# A nanobody against a DUF6673 domain-containing protein

The starting design was a nanobody modelled against a helical surface of a DUF6673 domain-containing protein. Every structure and outcome described here came from computation, and none was measured.

Target sequence: MNIFDKEFAFSSLNANDIERLEQAKAKLEKAEEAERQRAQQTPNMSYAEGIRGQCRIVEAFVDDVLGEGSAAALGLDGNDLGKALTVMTELTRAANQEKQKFDPSLLAPQLNREQRRKAKRRRHHG

Starting nanobody: DVQLVESGGGLVQPGGSLRLSCAASESAFSSIFMAWYRQGPGEQRELVAVIDTYGVASYADSVKGRFTISRDNAKNMVYLLMSNLRPEDTAVYYCNRFFREPWGQGTQVTVSS

Structure prediction before any mutation:
């Protein structure tokens, strides 16, 4: 998988990598809930600490999906949430693009319509 | 914890514009990434845009320059302004926290001449 001209050992067509992605999603959900609870218990949390909390969540997700050290390799340093969100969006795009190349459901409605039209025409002539 | 109600969809001609709205229940402000997703007929749900609690946004390449995500934290609202709409933008649009389930009903956008 290529992200911003860096190559990573991840494929959305590899079953182990997809299981890793699903586990990373579940971990992300738990990390968001833990961060929400931490914020509630820290009423004087600064915006900078809030940004760092969000960066930690995103960067852990990137590492969980692409491998340890991947967030740092993509230039994430725990302080730039805009860049972190951009990396996360690009990771999601790259994974979906690979999956769509092999997703037969993108073709199934079209094939079913053609088959239904042929069956309808035969019945009308019968 | 968070409840989300999407609205603003409809039928629009190619090149047209729509503004989608998402009403979110009140929750911890600093911990919520909000996102718009879409799912076309027979397709998988795809991320369209994400916005953090501070208003920093990122977009899928397919909608960059045409769509704008925004939020109003005082009103707990998230918006998607869609411009220069194309037939391939036809989908059910969902608002949610990033990578969270379950999904709401969504709002249908149909772009047809």
């Amino acid at each position: 998988m290529n992200i911003f001209d860096k190559e990573f050992a991840f494929s959305s067509l590899n079953a182990n990598d997809i299981e890793r992605l699903e586990q990373a999603k579940a971990k992300l959900e738990k990390a968001e809930e833990a961060e929400r609870q931490r914020a509630q218990q820290t009423p004087n949390m600064s915006y900078a600490e809030g940004i760092r909390g969000q960066c930690r969540i995103v960067e852990a997700f990137v590492d969980d999906v692409l491998g340890e050290g991947s967030a740092a390799a993509l230039g994430l340093d725990g302080n730039d949430l805009g860049k972190a969100l951009t990396v996360m969006t690009e990771l999601t795009r790259a994974a979906n693009q690979e999956k769509q190349k092999f997703d037969p459901s993108l073709l199934a409605p079209q094939l079913n319509r053609e088959q239904r039209r042929k069956a309808k025409r035969r019945r009308h002539h019968g | 914890d968070v409840q989300l109600v999407e609205s603003g969809g409809g039928l629009v001609q190619p090149g047209g514009s729509l503004r989608l709205s998402c009403a979110a229940s009140e929750s911890a402000f600093s911990s919520i990434f909000m996102a718009w997703y879409r799912q076309g007929p027979g397709e998988q749900r795809e991320l369209v845009a994400v916005i953090d609690t501070y208003g920093v946004a990122s977009y899928a390449d397919s909608v960059k320059g045409r769509f704008t995500i925004s939020r109003d934290n005082a009103k707990n609202m998230v918006y998607l302004l869609m411009s220069n709409l194309r037939p391939e933008d036809t989908a059910v649009y969902y608002c949610n926290r990033f990578f969270r389930e379950p999904w709401g009903q969504g709002t249908q956008v149909t772009v047809s001449s």

Residues are numbered sequentially along each chain, without an antibody numbering scheme.

In the nanobody's CDR1, S31 lay against target R36, and F33 against Q54, V58, L85 and M88. In CDR2, V50, D52 and S58 covered target L81 and L85, while Y54 met Y47, G50 and I51. CDR3 placed F98 on target M88, F99 on K25 and F61, and R100 in a salt bridge with E32. From the framework, L47 touched target T89 and T92, and D61 sat near the like-charged E90.

Each candidate was made from, and compared with, the best design so far, called the template. Edited positions always belong to the nanobody.

## F33->V/D52->Y/S58->T

The first candidate, F33->V/D52->Y/S58->T, was computed to be unfavorable. It had no reliable pose, so its contacts were unknown. Shrinking F33 may have uncovered target V58, L85 and M88, but the edits beside L81 and L85 could also have been responsible. The starting design remained the template.

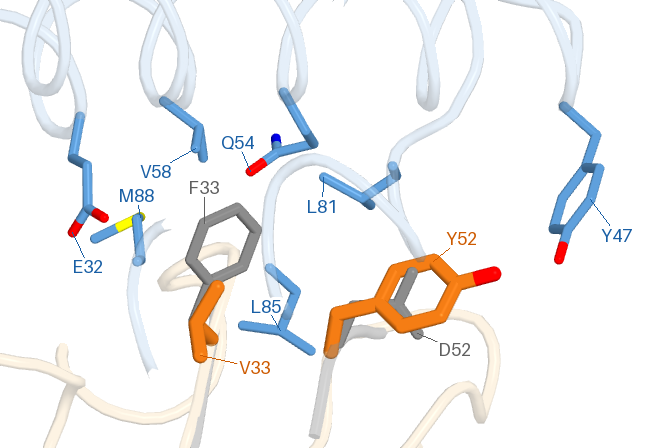
F33->V and D52->Y near target Q54, V58, L81 and L85, with old side chains gray, new ones orange and target residues blue. Here and below, any dashes link polar atoms that lie close in one sampled model; a bond that most other predictions lack is treated as absent in the text.

## F29->Y/Y54->F/S58->Y

Combining F29->Y/Y54->F/S58->Y was computed to be unfavorable, and the edits were dropped. The complex could not be modelled with confidence. F29 had made no steady target contact, and position 54 lost only a hydroxyl. A tyrosine at 58 may have crowded target L85 and T89, where serine had fitted, though that edit was not isolated.

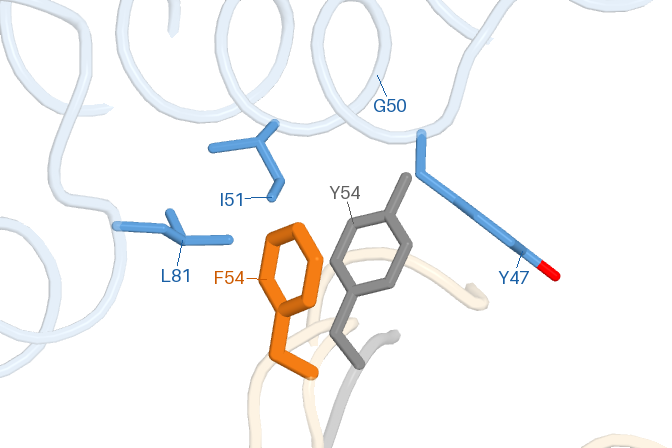
Y54->F, laid onto the earlier design's pose, beside target Y47, G50, I51 and L81.

## F33->W

The edit F33->W was computed to be roughly neutral. Tryptophan kept the contacts with target V58, L85 and M88, reached E32 and hydrogen-bonded to Q54. The site evidently had room for a larger ring, but the added contacts brought no clear gain, and the template kept F33.

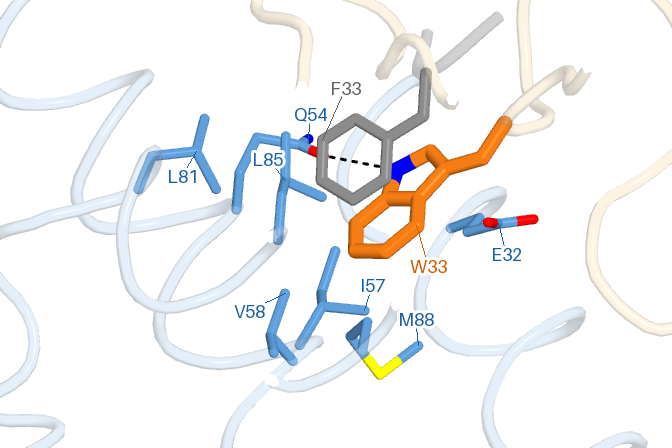
F33->W among target E32, Q54, V58, L85 and M88.

## F99->M

In CDR3, F99->M was computed to be strongly favorable and entered the template. Methionine touched target K25 and F61 just as phenylalanine had, so the contacts did not explain the gain. A flexible chain may have fitted between the lysine's hydrocarbon stem and the aromatic ring more easily than a rigid ring did.

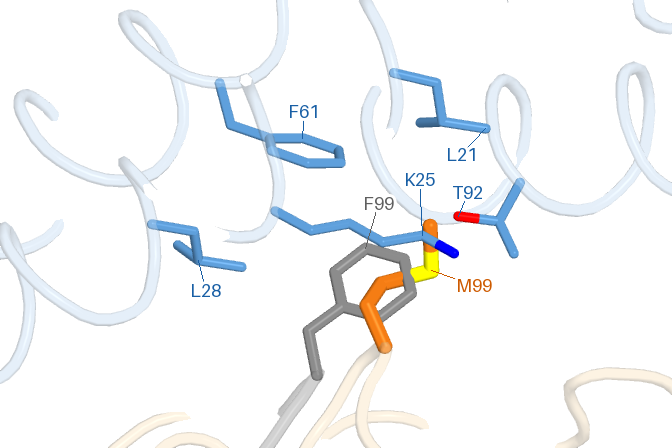
F99->M beside target L21, K25, L28 and F61.

## S58->A/F98->Y

The pair S58->A/F98->Y was computed to be favorable, and both edits were carried forward. Y98 preserved the ring's contacts with target L28, F61 and M88, while its hydroxyl added hydrogen bonds to T92 and the M88 backbone. A58 stayed against target L85 but gave up serine's bonds to T89 and the L85 backbone. Nanobody F33 also gained contact with target I57. Anchoring the ring at 98 was a plausible benefit, but the two edits could not be separated.

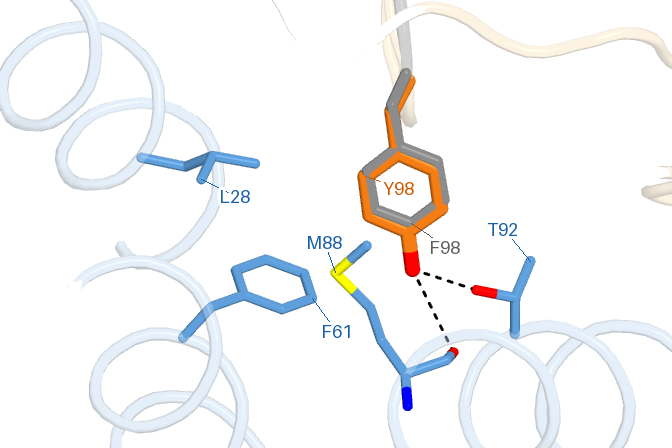
F98->Y with target L28, F61, M88 and T92.

## Y98->R

Y98->R was computed to be unfavorable, so tyrosine stayed. Arginine left target L28, F61 and M88, lost the hydrogen bonds, and turned toward E29 and a salt bridge with E32. The pose shifted, rearranging the CDR1 contacts. The new ion pair apparently could not compensate for leaving the hydrophobic patch.

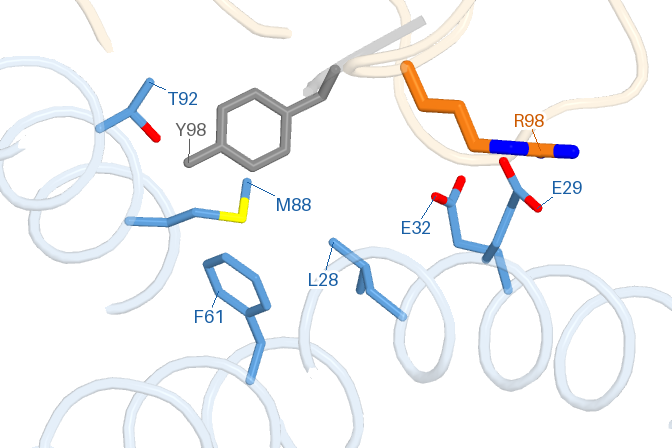
Y98->R with target L28, E29, E32, F61, M88 and T92.

## Y54->L

The CDR2 edit Y54->L was computed to be favorable and joined the template. Tyrosine had rested on target Y47, G50 and Q54, whereas leucine met Y47 and I51, a suitably nonpolar pair. Nanobody I32 gained a backbone hydrogen bond to target E32 and contacts with E35 and Q54, while S31, F33 and D52 each lost a contact. Part of the benefit may therefore have come from CDR1 settling differently.

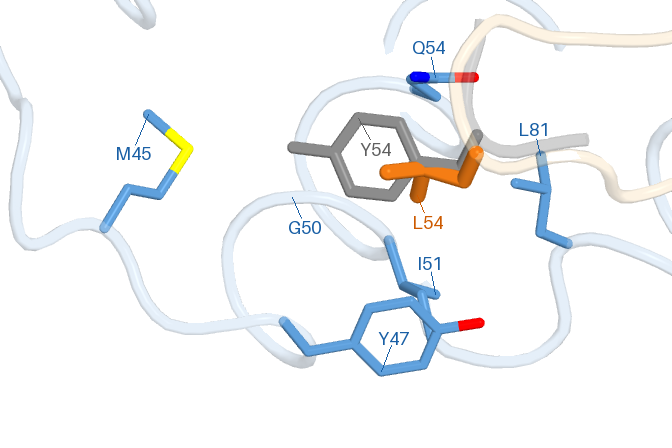
Y54->L beside target Y47, G50, I51 and Q54.

## S31->R/D52->R/Y98->E

Together, S31->R/D52->R/Y98->E were computed to be strongly unfavorable and were discarded. No dependable pose emerged. In the template, S31 had only grazed target E32, D52 had hydrogen-bonded to Q54, and Y98 had covered L28, F61 and M88. A carboxylate would be expected to suit that nonpolar patch poorly, although either arginine could have contributed.

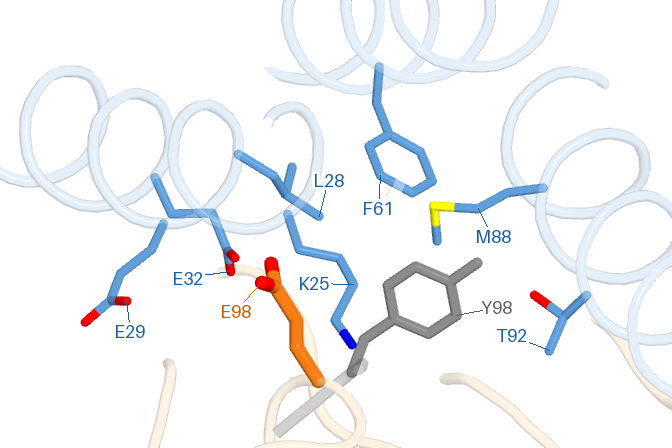
Y98->E, laid onto the earlier design's pose, near target L28, E32, F61, M88 and T92.

## S30->D

With S30->D, the computed outcome was essentially unchanged, and the template kept serine. S30 had brushed target R36, and D30 hydrogen-bonded to it through the backbone. No salt bridge formed despite the opposite charges, which may explain why the acid added little.

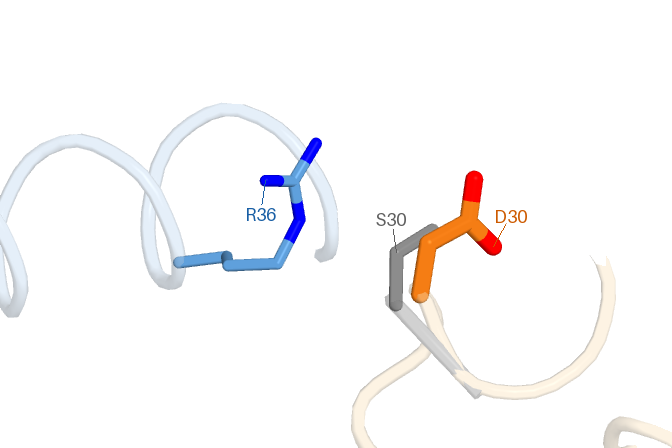
S30->D next to target R36.

## L54->V/Y98->I

The candidate L54->V/Y98->I was computed to be strongly unfavorable and was set aside. The shorter V54 no longer held target Y47 and I51. I98 still touched target L28 and M88 but lost F61 and the bond to T92. The pose moved, and nanobody I32 separated from target E32 and E35. Both replacements were hydrophobic, which suggested that reach and shape also mattered, though the loss could not be divided between them.

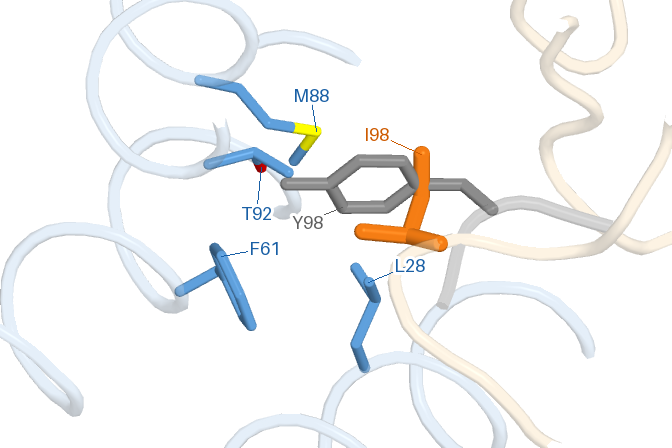
Y98->I with target L28, F61, M88 and T92.

## A57->P/R97->K/R100->I

A57->P/R97->K/R100->I was computed to be strongly unfavorable, leaving the template as it was. The pose was too uncertain to read. A57 had only skimmed target L85, and R97 had no steady target contact, but R100 had formed salt bridges with E29 and E32, which isoleucine cannot make. That loss was a likely contributor, although the other edits might have disturbed the loops.

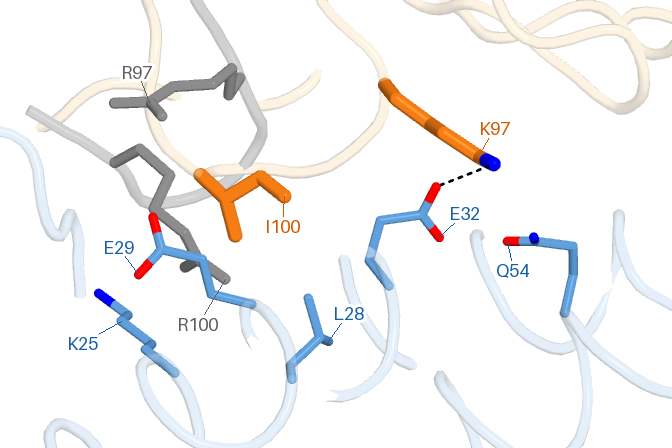
R100->I and R97->K near target K25, L28, E29 and E32.

## D52->E/L54->E

Introducing D52->E/L54->E was computed to be strongly unfavorable, and neither edit was kept. E52 gave up the hydrogen bond to target Q54 and lay against L81 and L85, poor partners for a charge. E54 lost steady contact with the target, vacating Y47 and I51. Nanobody I32 again left target E32 and E35. Either acid, or both, could have caused the decline.

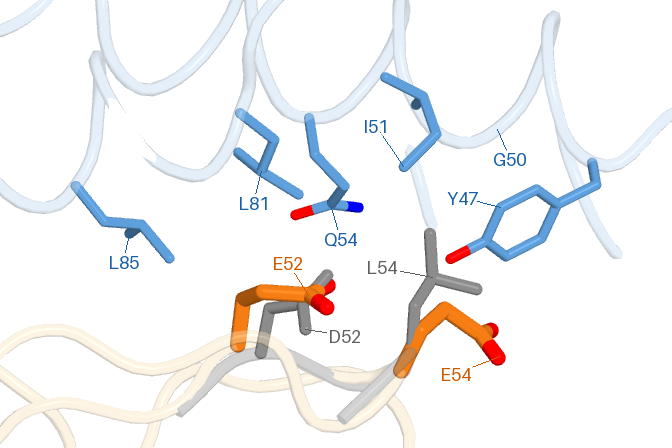
D52->E and L54->E near target Y47, I51, Q54, L81 and L85.

## S30->R/F33->Y/D52->S

The set S30->R/F33->Y/D52->S was computed to be favorable and became the template. R30 formed a salt bridge with target E33 and lay along R36. Y33 retained target E32, I57, V58 and L85, lost M88, and added a hydrogen bond to the Q54 backbone. S52 kept the bond to target Q54 without aspartate's charge. Elsewhere, nanobody V50 gained target L85, while R45 lost its backbone bond to N96 and M99 lost T92. Each edit made chemical sense, but none could be credited alone.

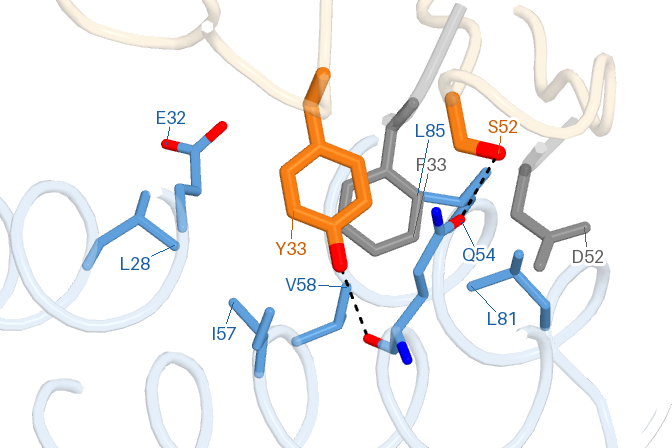
F33->Y and D52->S among target E32, Q54, I57, V58 and L85.

## Y98->P

On this template, Y98->P was computed to be unfavorable and was not adopted. Proline made no steady target contact, giving up L28, F61, M88 and the bond to T92. The pose shifted, and nanobody M99 lost target L21. Proline's compact ring probably could not reach the patch and may also have constrained CDR3.

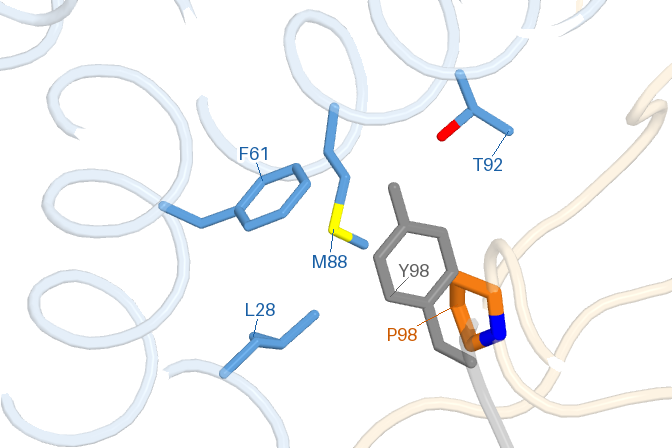
Y98->P near target L28, F61, M88 and T92.

## Y33->K

The computed effect of Y33->K was strongly unfavorable, and Y33 was retained. Lysine formed a salt bridge with target E32, hydrogen-bonded to Q54 and touched L85 and M88, but it lost I57 and V58. As the pose changed, nanobody I32 lost its backbone bond to target E32 and its contacts with E35 and Q54. A slender charged chain appeared unable to replace a broad ring here.

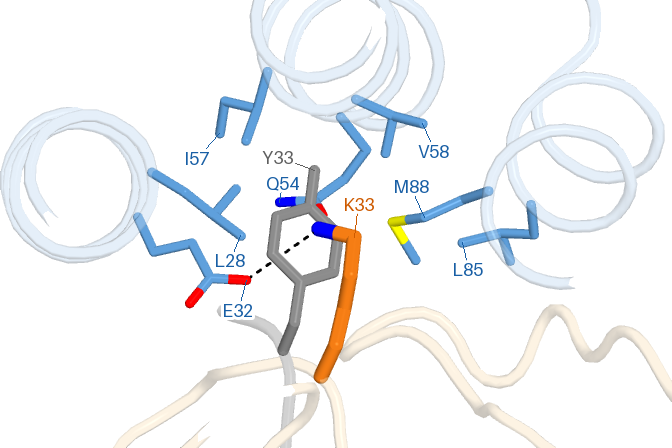
Y33->K among target E32, Q54, I57, V58, L85 and M88.

## Y98->N

Y98->N was computed to be strongly unfavorable and was left out. Asparagine made only glancing contact with target L28 and E32, leaving F61, M88 and T92. The pose shifted, and nanobody Y33 lost its hold on target E32. A short amide seemingly supplied neither the ring's nonpolar surface nor the reach of its hydroxyl.

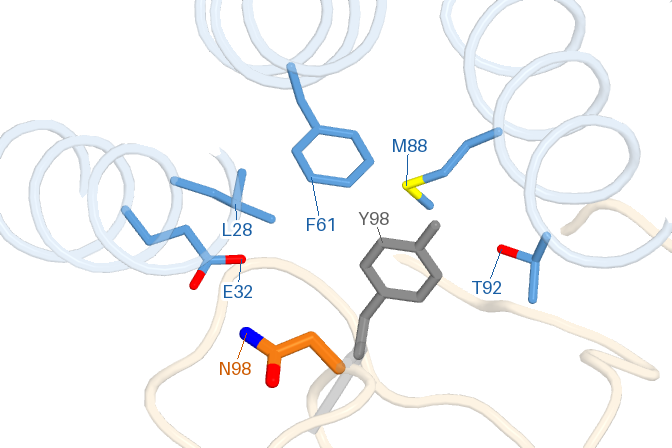
Y98->N near target L28, E32, F61, M88 and T92.

## The resulting design

The best design carried S30->R/F33->Y/D52->S/Y54->L/S58->A/F98->Y/F99->M. It was computed to be far more favorable than the start, with a confidently predicted interface.

Final nanobody: DVQLVESGGGLVQPGGSLRLSCAASESAFRSIYMAWYRQGPGEQRELVAVISTLGVAAYADSVKGRFTISRDNAKNMVYLLMSNLRPEDTAVYYCNRYMREPWGQGTQVTVSS

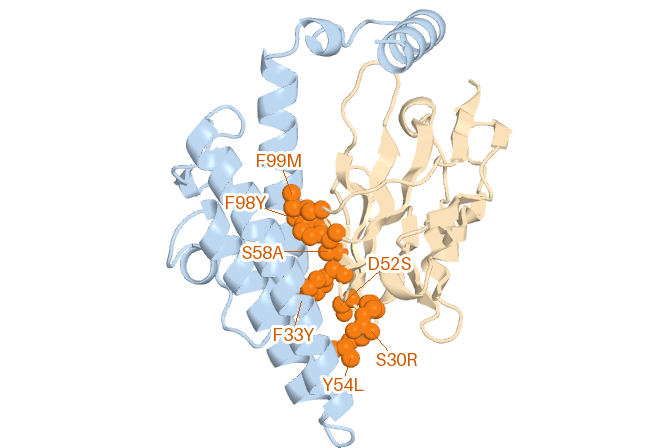
The whole final complex, with the target pale blue, the nanobody pale orange and side chains that differ from the start as orange spheres.

## What this target wants from a binder

The predictions favored aromatic rings at nanobody positions 33 and 98. Y98 covered target L28, F61 and M88 and hydrogen-bonded to T92, and every candidate with a nonaromatic residue there fared worse. Y33 covered target I57, V58 and L85 and bonded to the Q54 backbone, at a site that also accommodated phenylalanine and tryptophan.

At two neighboring sites, the models preferred nonaromatic hydrophobic chains: methionine at 99 against target L21, K25 and F61, and leucine at 54 against Y47 and I51. Small nonpolar residues, V50, V56 and A58, lined the target helix bearing L81, L85 and M88.

Polar contacts completed the predicted interface. R100 paired with target E29 and E32, and R30 with E33. The backbones of nanobody I32 and Y33 bonded to target E32, and S52 and T53 to Q54. These contacts accompanied the best design, but their separate contributions were not established.

The predictions argued against trading either ring for a charged side chain, even one that formed a salt bridge. With less certainty, because the edits came in groups, they also disfavored shortening L54, placing glutamates at 52 and 54, enlarging position 58 and removing R100.